A minibinder against the conjugal transfer protein TraJ

The binder covered a mostly helical surface of TraJ, a conjugal transfer protein from Enterobacterales. Leucine, isoleucine, phenylalanine and threonine side chains gave this surface a largely nonpolar character, with charged residues scattered among them. All the structures and binding effects described here were computed, and none was measured.

The target sequence, possibly a single domain of the protein: MVIIDPIRMEILHKVFPEVNDAQVEVFTLFAFGMTVREISDYRNTKPQAVYKTLKELCTQYGAPSNEALKTLYITRLALHSFLDLRIELLPEL

The starting binder, 91 residues long: DNTAKITILEMGDNHVENRVEVTDDDGDVYTFTLKVTIEREDGRLIVEIVFRKDADSDDFKFSDEKIERFVKFFNDNDIVVIIEIIDDDDD

Predicted starting complex, target first:
Amino acid sequence: MVIIDPIRMEILHKVFPEVNDAQVEVFTLFAFGMTVREISDYRNTKPQAVYKTLKELCTQYGAPSNEALKTLYITRLALHSFLDLRIELLPEL
Amino acid sequence: DNTAKITILEMGDNHVENRVEVTDDDGDVYTFTLKVTIEREDGRLIVEIVFRKDADSDDFKFSDEKIERFVKFFNDNDIVVIIEIIDDDDD
């Protein structure tokens, strides 16, 4: 079960200031192991919309594949959490 | 608040390794590598996170409270998290 309440959404936007609400939700759900179909059902959208969002995220963060997005997500979240970082908009991870 | 410069050393479908330079509020710089690996076992994600501090960064302090929240966030979502923090010695 992946739950993104308003408090966690605010934290996620601090970690990922480059993306909007829809993008960060898809990013989180995918990083937590949901399939595209599960994400599309959760968001009440078509799978194509989810694939488009994943492509946008890959471009934004320089990921070579959708699967690489999962490690990039966890990396940035860990950095923010473990190091008390204020992450600047630097070259993609 | 600290700031960071992150350089990707290696990236694959299930792992990423980064060099991280952290600058604290006093201007001191600490360097380490961060490697994140994701595996799937029995339909469950297993995340391994390894921090390796460079030799001159042994005294950098991690936020234990935030690490616990991070782990809880993933554990509440049925994701196993393994964290290892390694001080670089001279090996």

The binder laid a sheet and a helix against TraJ. From the sheet, Val16, Leu34, Val36 and Ile38 covered the target's helix between Lys70 and Leu79. From the binder's helix, Phe70 reached target Leu77 and Phe82, while Phe73, Phe74 and Asn77 gathered around target Phe32. A script chose the mutations, making each variant from the best design so far, the parent. Residues below belong to the binder unless assigned to the target.

The first variant, Phe70→His + Ile83→Phe, was predicted to bind worse than the starting design and was dropped. Phe70 had rested against target Leu77, Ala78, Ser81 and Phe82, of which histidine kept only the serine. Position 83 met target Phe82 either way. The smaller, more polar ring probably suited that greasy patch poorly, though the two mutations were not separated.

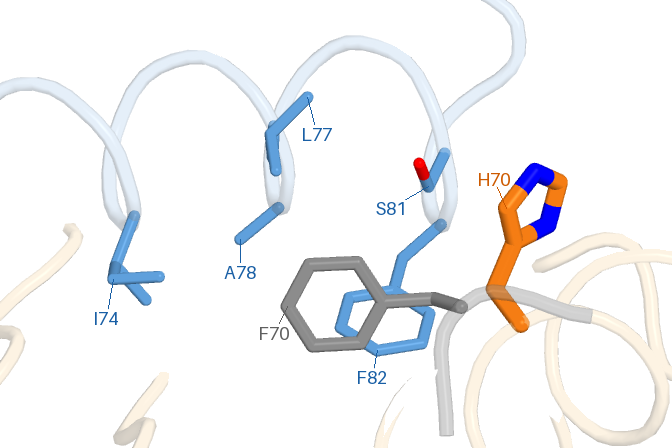
Phe70→His beside target Leu77, Ala78, Ser81 and Phe82, with the old side chain gray, the new one orange and the target's residues blue. Each close-up shows one of several predicted models, with close polar atoms joined by dashes; some don't hold up in repeat predictions, and the text doesn't count them.

Lys5→His + Phe32→Trp scored about level with the parent, which stayed. Histidine gave up the lysine's contact with target Leu90, and tryptophan only grazed target Leu83, as the phenylalanine had. Neither position seemed to contribute much.

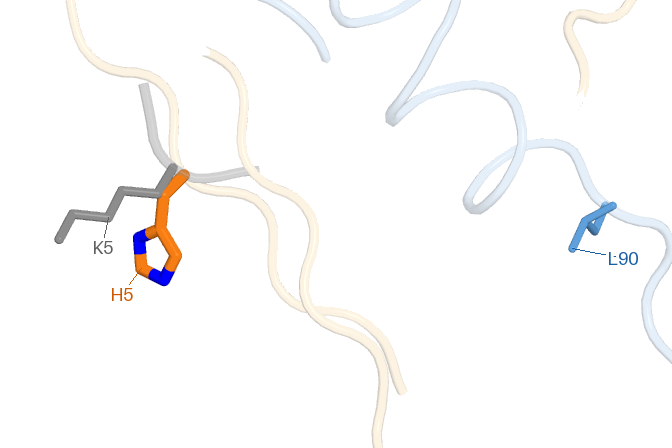
Lys5→His near target Leu90.

Asn77→Tyr was predicted to boost binding, and this variant became the parent. The asparagine, on the binder's helix, had touched only target Phe32. Tyrosine kept that contact, extended to target Ile3 and Arg8, and hydrogen-bonded to the backbone of that isoleucine. Its long ring and polar tip apparently let the binder engage the target's N-terminal segment.

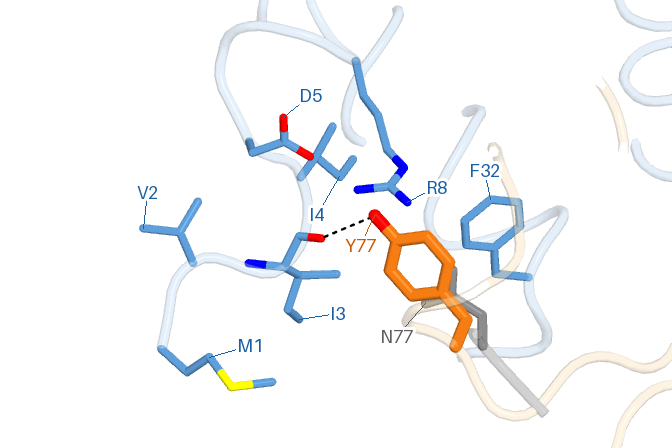
Asn77→Tyr among target Ile3, Ile4, Arg8 and Phe32.

With Ile38→Val + Leu45→Ser, the design scored below the parent and was set aside. Both mutations shortened side chains on the sheet. Valine held on to target Thr71 but lost target Lys70, and serine hardly reached target Phe32, where leucine had sat. Reduced nonpolar coverage was the likely cost, at either position or both.

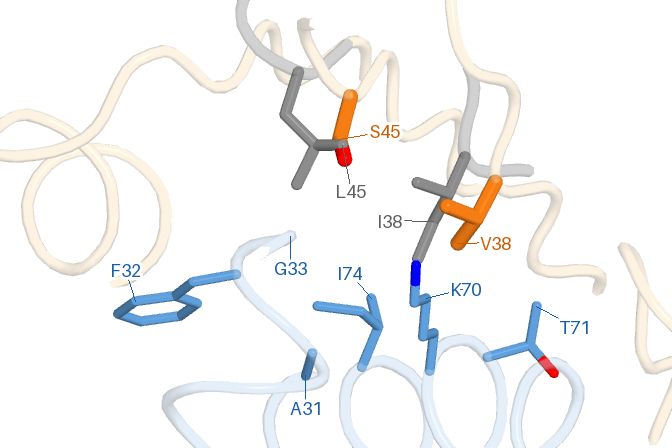
Ile38→Val + Leu45→Ser with target Phe32, Gly33, Lys70 and Thr71.

Asp1→Ser + Asp76→Glu was predicted to bind better and was carried forward. Serine only brushed target residues 84 to 86, although neighbouring Asn2 gained a backbone hydrogen bond with target Asp84. Glutamate preserved the aspartate's salt bridge to target Arg8. Removing a negative charge near target Asp84 may have helped, as may the longer reach of glutamate.

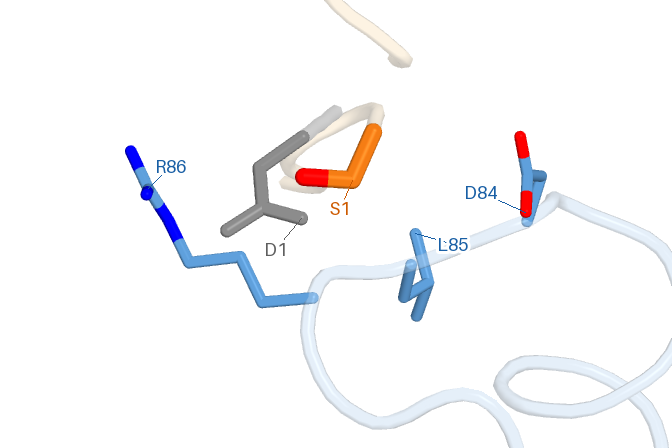
Asp1→Ser beside target Asp84, Leu85 and Arg86.

Ile79→Val made the design far less likely to bind, by the model, and was discarded. This loop residue lay against target Phe32 before and after losing its methyl group. Elsewhere, contacts with target Leu72 and Pro91 gave way to others with target Ile3 and Leu77. A close fit at position 79 may matter, but the contacts did not explain so large a drop.

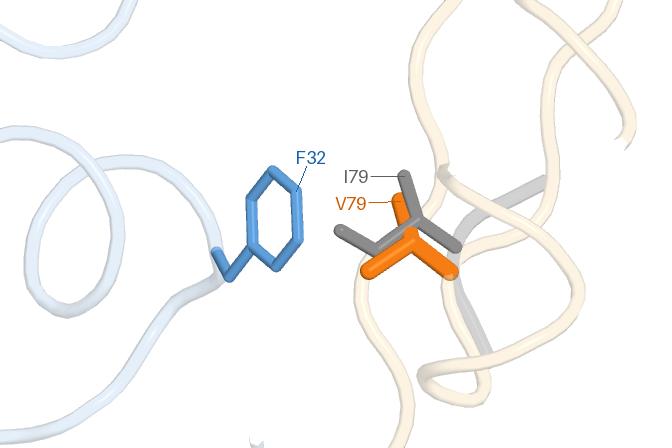
Ile79→Val next to target Phe32.

Met11→Gln + Leu34→Met + Leu45→Arg + Lys66→Arg was predicted to diminish binding, so the parent stood. Arg66 kept the salt bridge to target Asp84 and added contacts with target Ser81 and Phe82, and Met34 picked up target Thr75. However, Gln11 lost target Leu72, and Arg45 exchanged leucine's packing against target Phe32 and Gly33 for a hydrogen bond to the backbone there. I would suspect position 45, since both variants with a polar residue there had fallen, but neither isolated it.

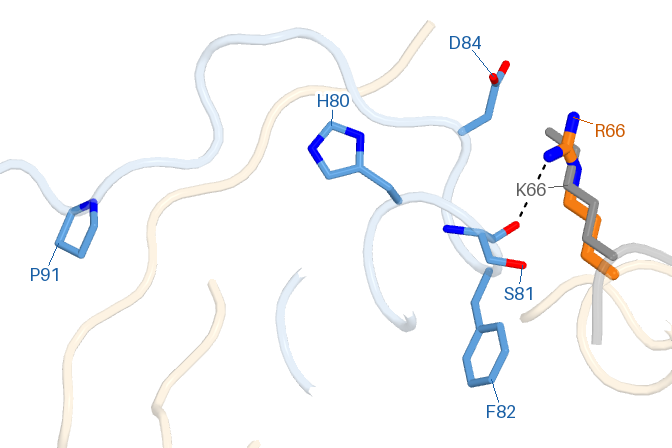
Lys66→Arg with target Ser81, Phe82 and Asp84.

Val16→Leu + Glu17→Ile + Asn18→Gln + Phe51→Leu left predicted binding about the same and was not kept. Leu16 extended to target Thr75, position 17 had no steady partner, and Gln18 only skimmed the surface. Meanwhile Leu51 largely withdrew from target Phe82, and Val36 lost target Thr71 and Ile74. Gains and losses across the sheet may have cancelled.

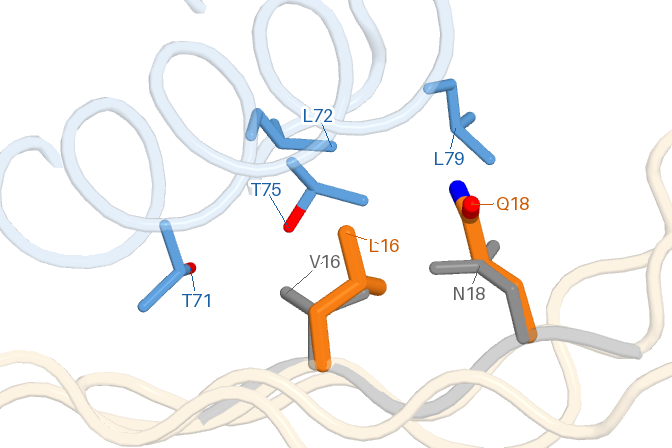
Val16→Leu + Asn18→Gln facing target Thr71, Leu72, Thr75 and Leu79.

Ile6→Thr + Met11→Gln + Ile46→Val + Lys66→Arg scored above the parent and replaced it. Arginine retained the salt bridge to target Asp84 and also lay against that residue and target Ser81, as its broad, flat end group allows. Thr6 mostly let go of target Leu79, Gln11 kept target Pro64 but lost target Ala68 and Leu72, and position 46 stayed out of the interface. Arg66 was a plausible contributor, though unproven. Gln11 and Arg66 had also appeared in a lower-scoring variant, so the accompanying mutations evidently mattered.

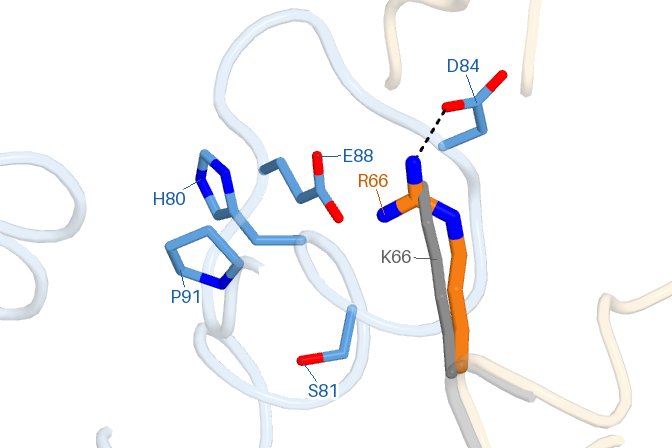
Lys66→Arg near target His80, Ser81, Asp84 and Glu88.

Leu34→Ile made no appreciable difference to predicted binding, and leucine stayed. The branched isomer still met target Leu79 and added target Thr75. This sheet position seemed to accept either nonpolar shape.

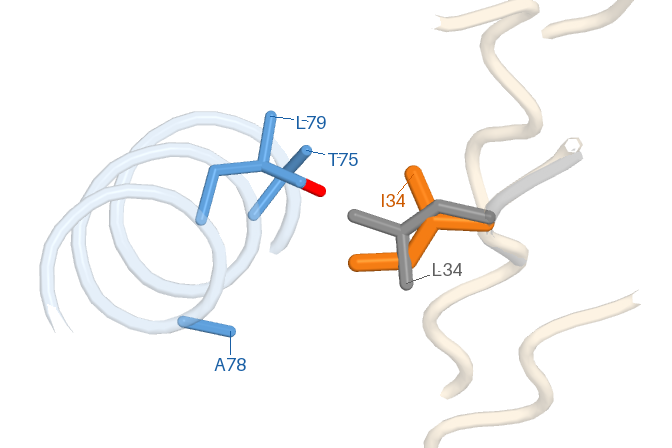
Leu34→Ile opposite target Thr75, Ala78 and Leu79.

By the model, Val16→Leu + Phe60→Tyr was about as likely to bind as the parent, which was retained. Leucine spread from target Thr71 onto target Leu72 and Thr75, while the loop tyrosine leaned on target Leu83 just as phenylalanine had. Once again, broader contact at position 16 came with no net benefit.

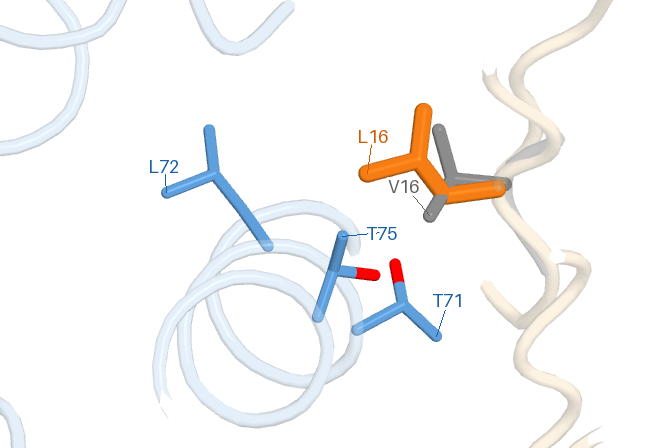
Val16→Leu with target Thr71, Leu72 and Thr75.

Combining Leu34→Ile + Phe60→Tyr also scored alongside the parent without displacing it. Ile34 again added target Thr75, Tyr60 remained on target Leu83, and Phe70 slipped off target Ser81. Both swaps preserved the general size and character of the side chain, which probably explained their tolerance.

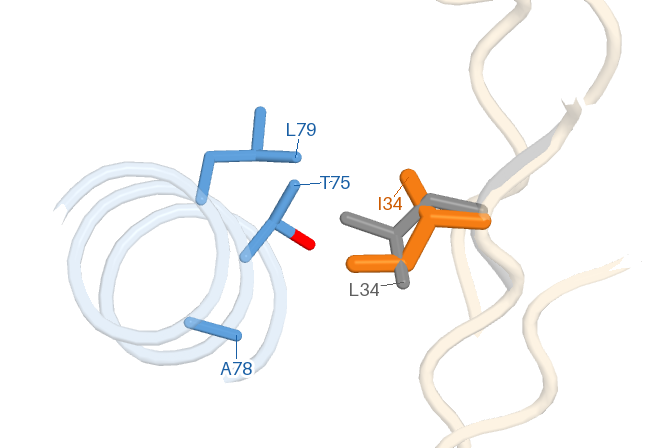
Leu34→Ile beside target Thr75, Ala78 and Leu79.

Val36→Leu + Val47→Ile + Arg66→Lys + Phe73→Trp was predicted to bind worse and was dropped. Tryptophan added target Leu12 and Leu77, and Ile47 settled against target Ile74. But Leu36 lost target Thr75, and Lys66 kept its salt bridge to target Asp84 without the arginine's packing there. Tyr77 also left target Ile4 and switched its hydrogen bond from target Arg8 to the backbone of target Ile3. The bulky indole may have disturbed it from one helical turn away, although any of the mutations could have contributed.

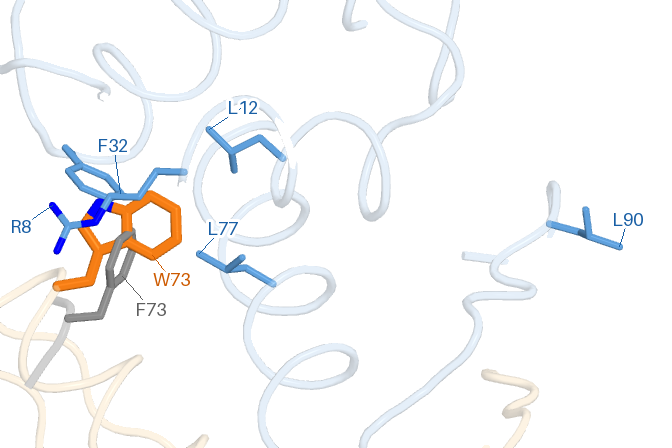
Phe73→Trp among target Arg8, Leu12, Phe32 and Leu77.

On its own, Phe70→Tyr was predicted to diminish binding, so phenylalanine remained. The ring kept all its partners, and the hydroxyl hydrogen-bonded to the backbone of target Ile74. Elsewhere, Leu45 lost target Gly33 and Tyr77 lost target Ile4, while the sheet gained contact with target Ile74. Burying a hydroxyl means stripping away its water, and the new bond perhaps did not repay that cost. Together with the histidine variant, this suggested a preference for a wholly nonpolar ring.

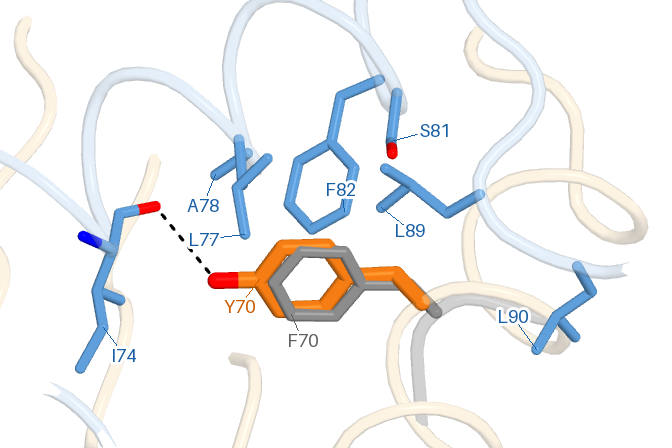
Phe70→Tyr with target Ile74, Leu77, Ala78, Ser81 and Phe82.

Lys35→Arg scored much like the parent and was not adopted. Neither side chain made steady contact with TraJ. Strand residues alternate in direction, so with Leu34 and Val36 facing the target, this one presumably pointed away.

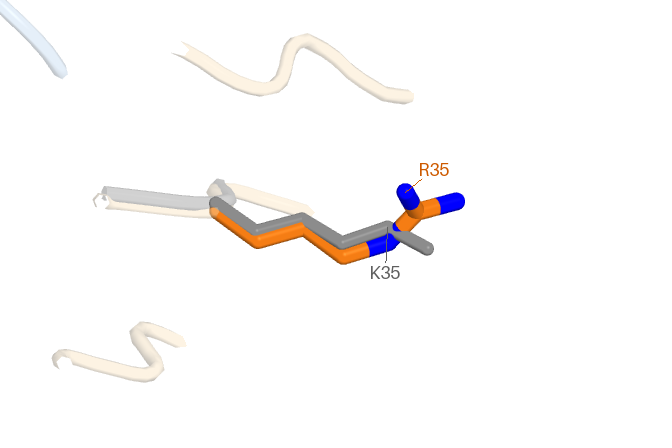
Lys35→Arg, with no target residue near enough to be drawn.

Ile38→Phe + Tyr77→Leu scored far below the parent and was rejected. Phe38 kept target Lys70 and Thr71 and added target Ile74. Leu77 held only target Phe32, surrendering the tyrosine's contacts with target Val2 and Ile4 and its hydrogen bond to target Arg8. Given the earlier gain from tyrosine alone, its removal was the likelier cause, though a cost from the larger residue at 38 could not be excluded.

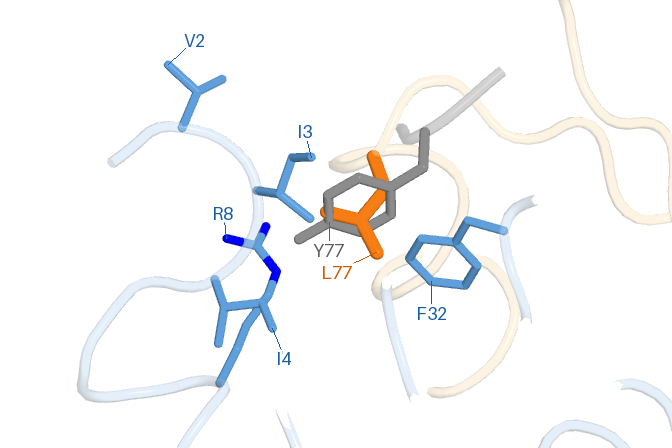
Tyr77→Leu beside target Val2, Ile4, Arg8 and Phe32.

After His15→Ile, predicted binding was essentially unchanged, and the parent was kept. Both residues merely brushed target Thr71, so the more hydrophobic side chain probably had little to bury itself against.

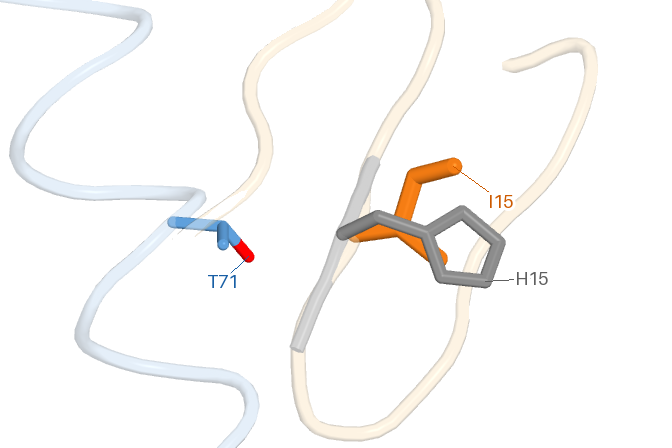
His15→Ile near target Thr71.

Asn18→Gln + Phe73→Leu + Phe74→Ala + Ile83→Leu was predicted to bind far worse and was discarded. Leu73 scarcely reached target Arg8 and Phe32, and Ala74 lost the ring's contacts with target Phe32, Ile74 and Leu77 altogether. Gln18 stayed marginal and Leu83 still met target Phe82. The loss most likely came from removing adjacent aromatic rings from the helix, though their separate shares were unknown.

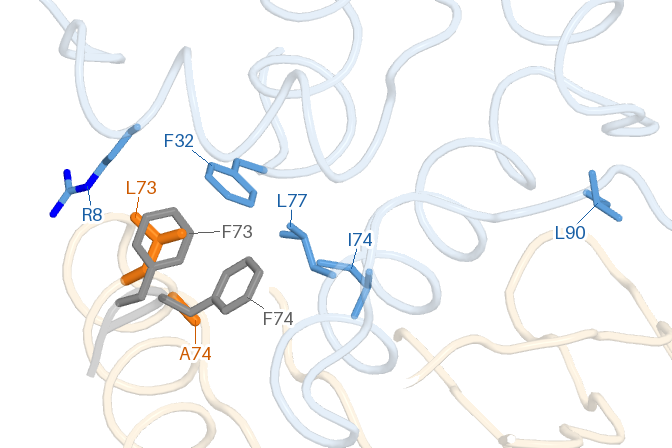
Phe73→Leu + Phe74→Ala with target Arg8, Phe32, Ile74 and Leu77.

The best design overall carried Asp1→Ser + Ile6→Thr + Met11→Gln + Ile46→Val + Lys66→Arg + Asp76→Glu + Asn77→Tyr. It was predicted to bind far better than the starting design, with a confidently modelled interface.

Its sequence: SNTAKTTILEQGDNHVENRVEVTDDDGDVYTFTLKVTIEREDGRLVVEIVFRKDADSDDFKFSDERIERFVKFFNEYDIVVIIEIIDDDDD

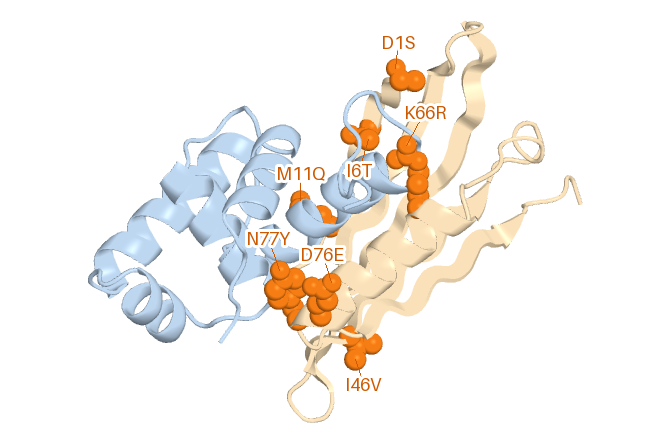
The whole final complex, with the target pale blue, the binder pale orange and the side chains that differ from the start as orange spheres.

Against this surface of TraJ, the predictions favored an aromatic helix face supported by an aliphatic sheet. They preferred phenylalanine at binder position 70, over target Leu77, Ala78 and Phe82, and at 73 and 74, around target Phe32. Tyrosine at 77, reaching the target's N-terminal segment, gave the only gain traced to a single mutation. Isoleucine was strongly preferred to valine at 79, and leucine seemed to suit 45. Glu76 facing target Arg8 and Arg66 facing target Asp84 supplied complementary charges, although each arrived with other mutations. Conservative swaps at 16, 34 and 60 were tolerated without benefit.

The predictions argued against shrinking the side chains around target Phe32, replacing Leu45 with a polar residue, or putting a polar group on the ring at 70, even one that could form a hydrogen bond.